Editing an antibody Fv against a Caudoviricetes helix-turn-helix protein

The target was a helix-turn-helix DNA binding domain protein from Caudoviricetes.

Target sequence: MSTDAARLASLARRDRVITAVEDLLEVGAGLHDVLAAVGRDYGSLRRTLKGAGRLDLMLKLKAMQEADTARLNYALGRQWQA

Starting Fv, numbered sequentially along each chain: VH: EVQLQESGPSLVKPSQTLSLTCSVTGDSVTDEVWSWIRKFPGNKLEYMGYINVDGSTYYHPSLKSRISITRDTSKNQYYLQLNSVTTEDTATYYCASILGPVWGAGTTVTVSS VL: DIVLTQSPATLSVTPGDSVSLSCRASQSVSKLLHWYQQKSHESPRLLIKYATKLASGIPSRFSGSGSGTDFTLSINSVETEDFGMYFCQQVSGKPETFGGGTKLEIK

In silico complex, binder last:
């Protein structure tokens, strides 16, 4: 694969990841579902979105991650106290 | 744009090993999750397994003893190996990506003596 | 394994009819369900992704609904090109699984 072809393939792949994230957010999927669907961990996906200039999506995922963490801490606190 | 093309034998004898190749263009085989899926006579689909970006694999539990999925980054290909085939392995085999998803055209393999 | 049960197994209709195809999962798959059309000797054609999102290039007469365990593919005013097999696929659990299919055929 030539250098130009490799660059174009990388950009096309990035666009497919972004489209998947957009579709999943549109249908109301949770963060776990987004990560599972794109086959990437949270850190890798965040870097991909940042590199693509999609800070809007990166911030949405960050907010979702923070909300999930808060829910887990609340649930564990109740389970722990019982 | 991503294109997937399966290649390999159309006839394999029972007890032999089925080996198929998926040639990937428009993406790097190391930068995506790549899977194998088969369709049996009678239209039943079975997800066989995948190879992840880091090279780790997942295999359907019913196939785990006989299946291997590997890749070759220099050829931009990934492979299915299914050992000890029987006539029940007769199917159309597809390679597919997780994103999209994108499917190959499929290749029909008959297992017969 | 997450079992997907498609019903009915066969639908016989006249072009112009509207139909609904069911896919029920044995446990929640949230929105992680795809719908495909497959005609003889062809690869599956993605119709609906993530339960409700129409795939690129698919006519608007196709729509999907549902979440969790109950999913529906609807075809408004069936056209002759729509006859064939329809499959659901869950991408939530491992292994990923497919339904047994619904055959849409001309009455």
């Amino acid at each position: 694969m030539s250098t130009d072809a490799a660059r174009l393939a990388s950009l096309a792949r990035r666009d497919r990841v972004i489209t998947a994230v957009e579709d999943l957010l549109e249908v109301g999927a949770g963060l776990h579902d987004v990560l599972a669907a794109v086959g990437r961990d949270y850190g890798s996906l965040r870097r991909t979105l940042k590199g693509a200039g999609r800070l809007d999506l990166m911030l949405k995922l960050k907010a979702m991650q923070e909300a999930d963490t808060a829910r887990l801490n609340y649930a564990l606190g109740r389970q722990w106290q019982a | 744009e991503v294109q997937l093309q399966e290649s390999g034998p159309s006839l394999v004898k029972p007890s032999q090993t089925l080996s198929l190749t998926c040639s990937v263009t428009g993406d790097s085989v190391t930068d995506e999750v790549w899977s194998w899926i088969r369709k049996f006579p009678g239209n039943k689909l079975e997800y066989m397994g995948y190879i992840n970006v880091d090279g780790s694999t997942y295999y359907h539990p019913s196939l785990k003893s006989r299946i291997s999925i590997t890749r070759d980054t220099s050829k931009n290909q990934y492979y299915l190996q299914l050992n000890s085939v029987t006539t029940e392995d007769t199917a159309t085999y597809y390679c597919a990506s997780i994103l999209g998803p994108v499917w190959g055209a499929g290749t029909t393999v008959t297992v017969s003596s | 394994d997450i079992v997907l049960t498609q019903s009915p197994a066969t639908l016989s209709v006249t072009p112009g009819d509207s139909v609904s195809l069911s896919c029920r999962a044995s446990q929640s798959v949230s929105k992680l369900l795809h719908w495909y059309q497959q005609k003889s000797h062809e690869s599956p054609r993605l119709l609906i992704k993530y339960a409700t999102k129409l795939a690129s290039g698919i006519p608007s007469r196709f729509s999907g609904s549902g979440s969790g365990t109950d999913f529906t593919l609807s075809i408004n005013s069936v056209e002759t090109e729509d006859f064939g097999m329809y499959f659901c696929q869950q991408v939530s659990g491992k292994p990923e699984t497919f339904g047994g299919g619904t055959k849409l055929e001309i009455k």

All structures and binding effects described here came from computation, not measurement.

Step 1 paired heavy-chain L99W with light-chain Y50Q, which made for a far worse predicted binder than the starting design. Heavy-chain L99, in CDR-H3, had rested against target V17 and V38, while light-chain Y50, in CDR-L2, had covered target D23, L24 and A37. The variant could not be placed reliably on the target. Tryptophan may have been too bulky for the valine patch, or glutamine too polar beside target L24. The starting design remained the incumbent.

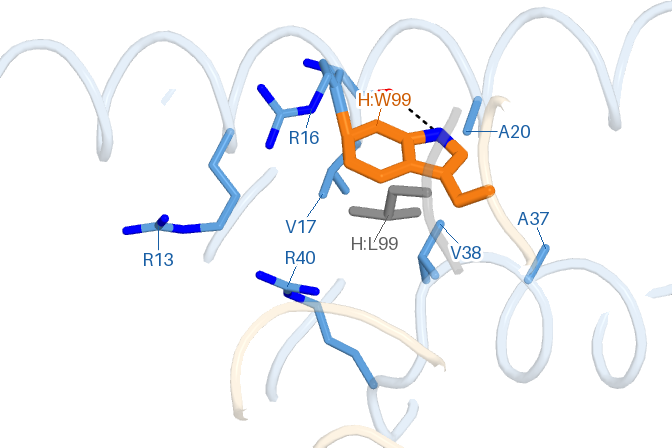
Heavy-chain L99W near target V17, A20 and V38, with the old side chain gray, the new one orange and target residues blue. These views use one predicted model apiece and draw its polar contacts as dashes; the discussion ignores those that don't recur across predictions.

Step 2 made the light-chain edits T52S and K53I, and predicted affinity stayed about the same. Light-chain position 52 only grazed target V27 as either threonine or serine. Light-chain K53 had formed salt bridges with target D23 and E26; isoleucine gave these up but still lay against both residues and also reached target V27. Added nonpolar contact may have offset the lost charge pairing. Neither edit was kept.

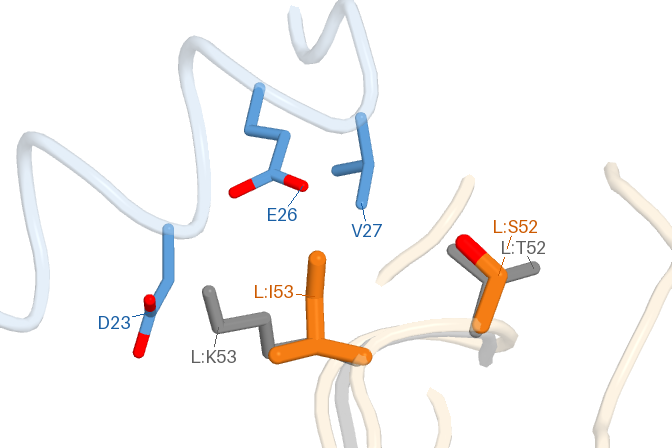
Light-chain K53I and T52S beside target D23, E26 and V27.

In step 3 the binder carried heavy-chain G26V and light-chain K49S, and its modelled association was disfavored relative to the incumbent. Heavy-chain G26, in CDR-H1, had only brushed target A9, whereas light-chain K49, a framework residue, had made a salt bridge with target D23. No dependable bound structure emerged. Serine cannot supply that charge, and valine restricts a backbone more than glycine does, so either edit could have contributed. Both were dropped.

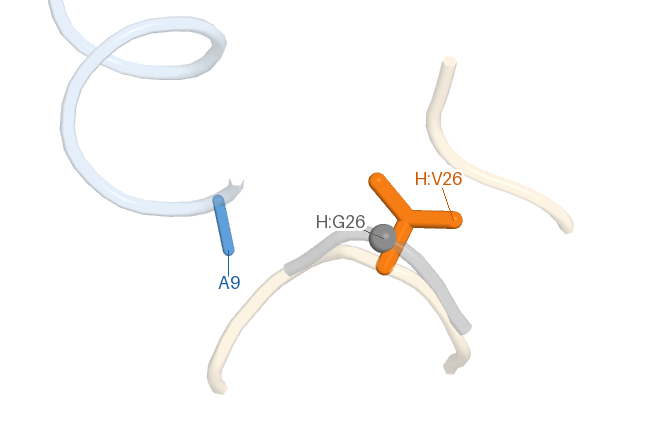
Heavy-chain G26V beside target A9.

Step 4 introduced heavy-chain V33Y and light-chain T52D, a form predicted to perform worse than the incumbent. Both original residues sat at the fringe, heavy-chain V33 just reaching target G39 and light-chain T52 just reaching target V27. The variant's placement was uncertain, and such faint starting contacts did not explain the loss. The incumbent stood.

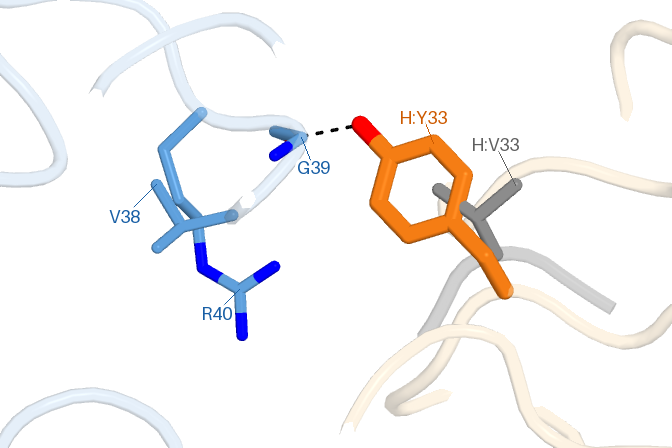
Heavy-chain V33Y near target V38, G39 and R40.

Step 5 combined heavy-chain V53I with light-chain K53I, which made for a far better binder in the predictions. Heavy-chain V53, in CDR-H2, had made no lasting contact, but the slightly longer isoleucine reached target R40, whose side chain offers a hydrocarbon stretch as well as a charge. Light-chain I53 again traded salt bridges for packing across target D23, E26 and V27. Since the pair containing that edit had changed little in step 2, the heavy-chain edit was the likelier source of the gain, though it was never tried alone. Both entered the new incumbent.

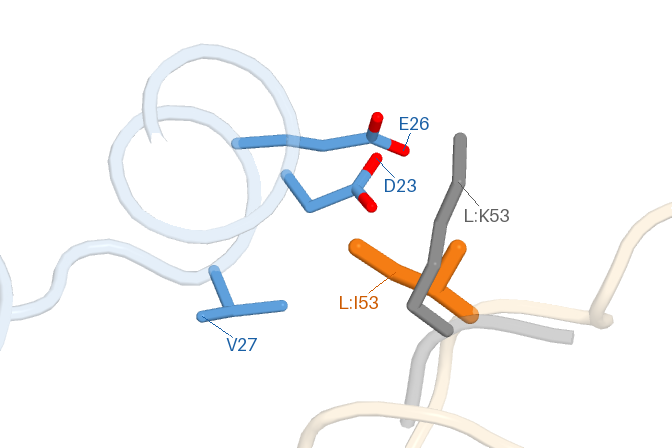
Light-chain K53I with target D23, E26 and V27.

Step 6 tried heavy-chain V33A and light-chain K31W, and predicted affinity fell sharply. In the incumbent, heavy-chain V33 lay against target G39, and light-chain K31, in CDR-L1, against target V27. The variant had no trustworthy binding geometry. Alanine may have been too short to reach the target's loop, or the rigid indole may have fitted poorly where a flexible lysine had been. The edits were discarded.

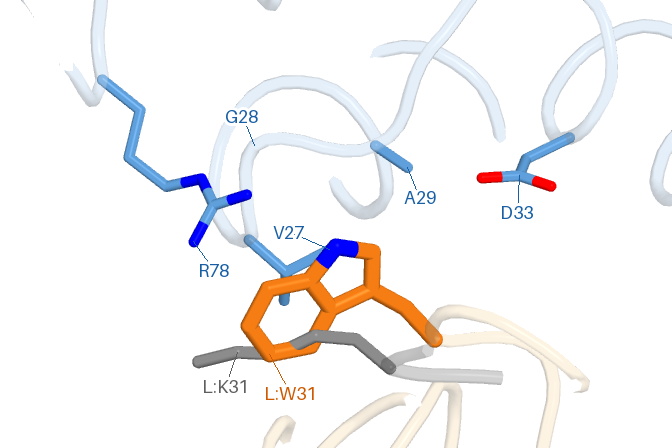
Light-chain K31W near target V27, G28, A29 and D33.

With heavy-chain D27N and light-chain T52D, in step 7, computed association was strongly disfavored relative to the incumbent. Heavy-chain D27, in CDR-H1, had formed salt bridges with target R13 and R16; asparagine has a similar shape but no charge. The light-chain edit added an acid near target V27, and thus plausibly near the acidic target E26. Both changes looked electrostatically costly, but with no reliable model of the complex this remained an inference. Neither was retained.

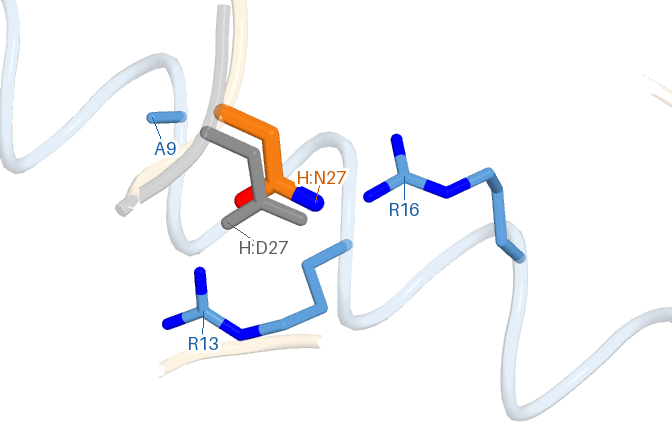
Heavy-chain D27N, laid onto the earlier design's pose, with target A9, R13 and R16.

Step 8 made heavy-chain I53A and light-chain T52S, and this form was predicted to perform far worse than the incumbent. Alanine no longer reached target R40, and heavy-chain D31 lost its backbone hydrogen bond to the same arginine. Light-chain S52 still skimmed target V27, and light-chain S30 gained a hydrogen bond to target D33. Read alongside step 5, this suggested that a sizeable nonpolar residue at heavy-chain position 53 helped hold target R40. The incumbent was unchanged.

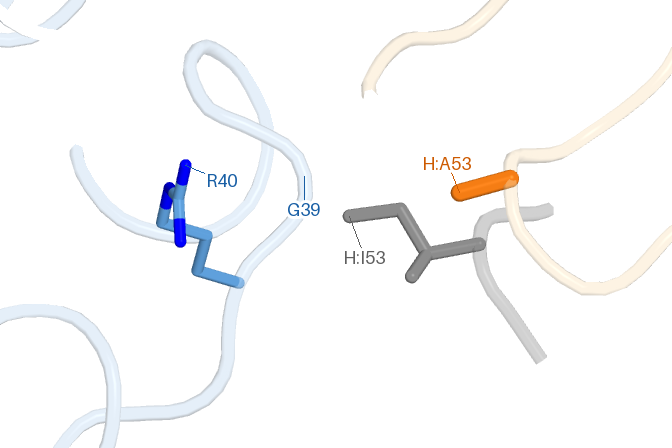
Heavy-chain I53A beside target G39 and R40.

Step 9 brought the heavy-chain edits D31E and V33Q, which made for a better predicted binder. Heavy-chain E31 kept the packing against target R13 and the backbone hydrogen bond to target R40, but lacked aspartate's salt bridge to target R13. Heavy-chain Q33 touched target G39 more lightly than valine had. These contacts did not account for the improvement. Both edits were carried forward.

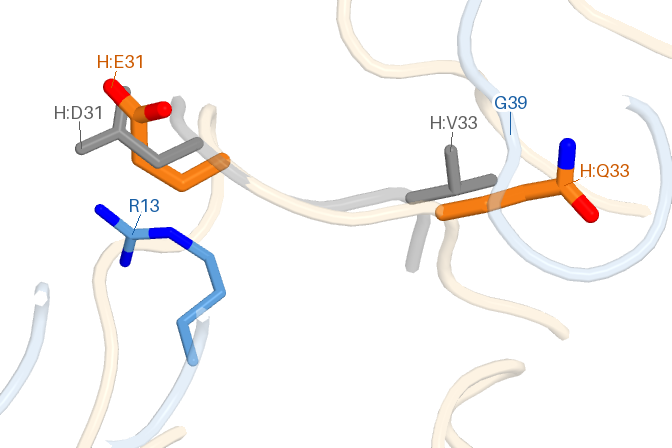
Heavy-chain D31E and V33Q with target R13 and G39.

Step 10 joined heavy-chain I98K to light-chain Y50L, and predicted affinity went up. Heavy-chain I98, in CDR-H3, had leaned on target A37, while lysine found no steady partner; heavy-chain E32 also lost a salt bridge to target R16. Light-chain L50 preserved tyrosine's contacts with target D23, L24 and V27. Leucine may have suited this largely nonpolar patch better, but the contacts alone left the gain unexplained. This variant became the incumbent.

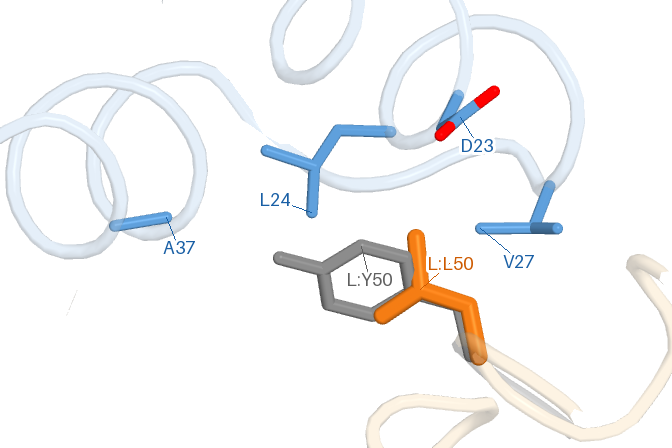
Light-chain Y50L among target D23, L24, V27 and A37.

For the step 11 binder, carrying heavy-chain I53K and light-chain L32F, modelled association was less favorable than for the incumbent. Lysine put a positive charge close to target R40, where isoleucine had packed. Heavy-chain E31 lost its backbone hydrogen bond to that arginine, and heavy-chain Q33 lost the packing and hydrogen bond it made with target G39 in the incumbent. Light-chain F32 kept leucine's contact with target D33 and added target L24 and A29. Repulsion at the loop plausibly outweighed any benefit from that wider contact, and the pair was set aside.

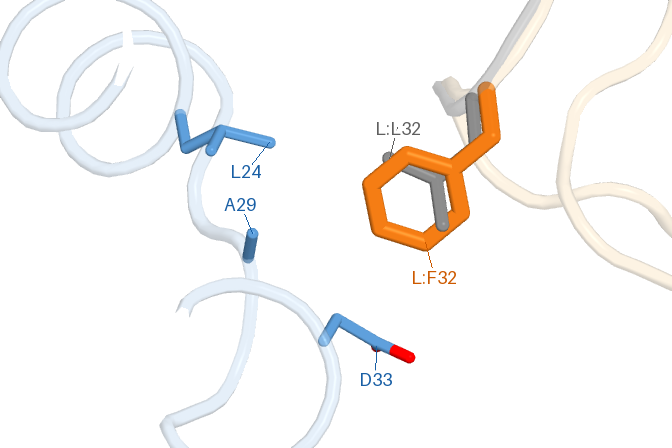
Light-chain L32F with target L24, A29 and D33.

Step 12 introduced heavy-chain E32Y and L99Y, a form computed to perform far worse than the incumbent. Heavy-chain E32 had lain against target R13 and formed a salt bridge with target R40, while heavy-chain L99 had nestled among target R16, V17 and V38. The variant settled into no convincing position. Losing the acid may have mattered, and, as in step 1, an aromatic ring at heavy-chain position 99 may have been too large. Neither edit was kept.

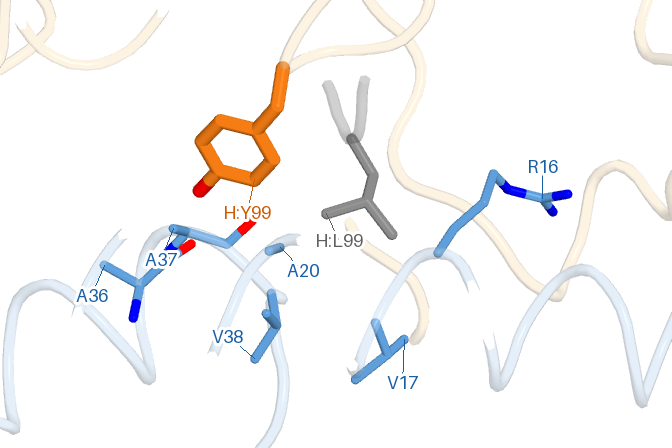
Heavy-chain L99Y, laid onto the earlier design's pose, near target R16, V17, A20 and V38.

In step 13, light-chain T52N and I53W made for a far worse predicted binder. Asparagine lost threonine's marginal contact with target V27. Tryptophan, despite its size, met only target E26, where isoleucine had spanned target D23, E26 and V27. Heavy-chain L99 also came away from target V38, suggesting that a poor fit in CDR-L2 could disturb the other chain's contacts. The incumbent stayed.

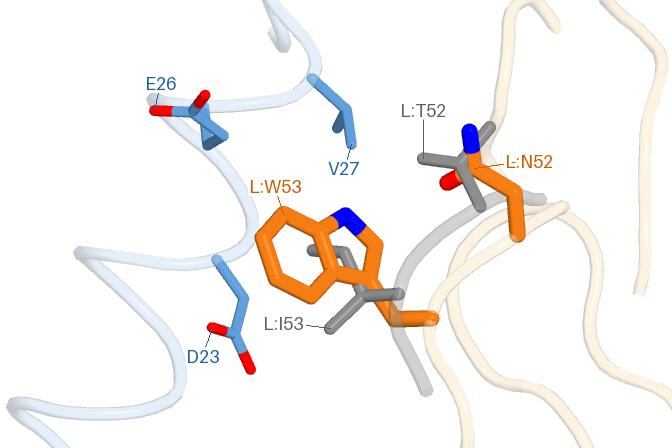
Light-chain I53W and T52N beside target D23, E26 and V27.

Step 14 tested heavy-chain D27N and L99V, and predicted affinity went down. Asparagine lost aspartate's salt bridges to target R13 and R16. Valine still touched target R16 and made a backbone hydrogen bond to it, but no longer reached target V17 or V38. Heavy-chain E32 shifted from target R13 and R40 to target R16, which also gained a hydrogen bond from heavy-chain S97. These new interactions apparently did not make up for the lost ones, and both edits were dropped.

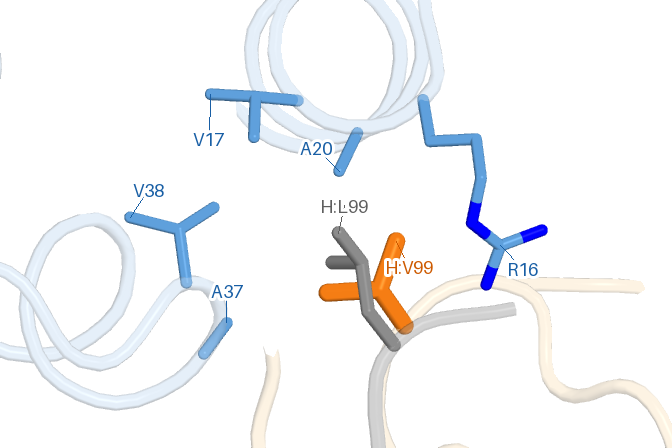
Heavy-chain L99V near target R16, V17 and V38.

In step 15 the binder carried light-chain K49Y and I53V, and its predicted association was strongly disfavored relative to the incumbent. Tyrosine replaced the salt bridge to target D23 with a hydrogen bond and packing. Valine only brushed target V27, giving up isoleucine's contacts with target D23 and E26, and heavy-chain L99 again lost target V38. The missing charge, the shorter reach or both could have been responsible. Neither edit was adopted.

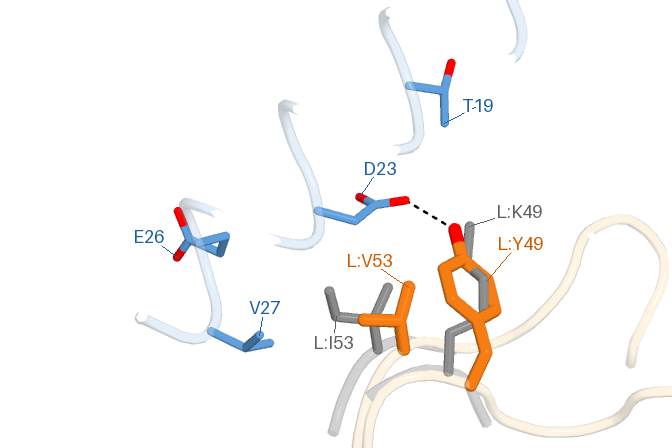
Light-chain I53V and K49Y with target T19, D23, E26 and V27.

The best design overall was the incumbent from step 10, carrying heavy-chain D31E, V33Q, V53I and I98K with light-chain Y50L and K53I. It was predicted to bind far better than the starting design, and its interface was modelled with confidence.

Final Fv: VH: EVQLQESGPSLVKPSQTLSLTCSVTGDSVTEEQWSWIRKFPGNKLEYMGYINIDGSTYYHPSLKSRISITRDTSKNQYYLQLNSVTTEDTATYYCASKLGPVWGAGTTVTVSS VL: DIVLTQSPATLSVTPGDSVSLSCRASQSVSKLLHWYQQKSHESPRLLIKLATILASGIPSRFSGSGSGTDFTLSINSVETEDFGMYFCQQVSGKPETFGGGTKLEIK

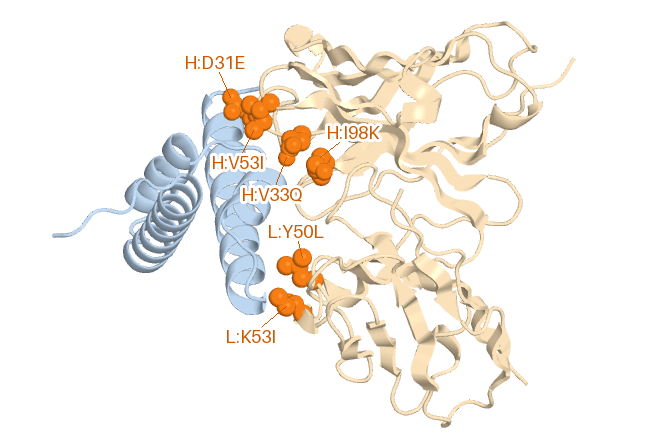
The whole final complex, with the target pale blue, the binder pale orange and side chains that differ from the start as orange spheres.

The predictions favored acids facing the target's arginines: heavy-chain D27 paired with target R13 and R16, and heavy-chain E32 with target R40. The target's G39 and R40 loop was further held by packing from heavy-chain I53 and hydrogen bonds from heavy-chain E31 and Q33. On the target's helices, medium-sized aliphatic side chains fared best, with heavy-chain L99 on target V17 and V38, and light-chain L50 and I53 across target D23, L24, E26 and V27. Light-chain K49 supplied a positive partner for target D23, while light-chain K31 and L32 rested on target V27 and D33, respectively.

Because edits always came in pairs, the cautions applied less certainly to any single residue. The predictions disfavored designs with aromatics or the shorter valine at heavy-chain 99 or light-chain 53, alanine or lysine at heavy-chain 53, aspartate at light-chain 52, or a neutral residue at heavy-chain 27, heavy-chain 32 or light-chain 49. Overall, they favored keeping those charge pairs and covering the nearby surfaces with leucine and isoleucine.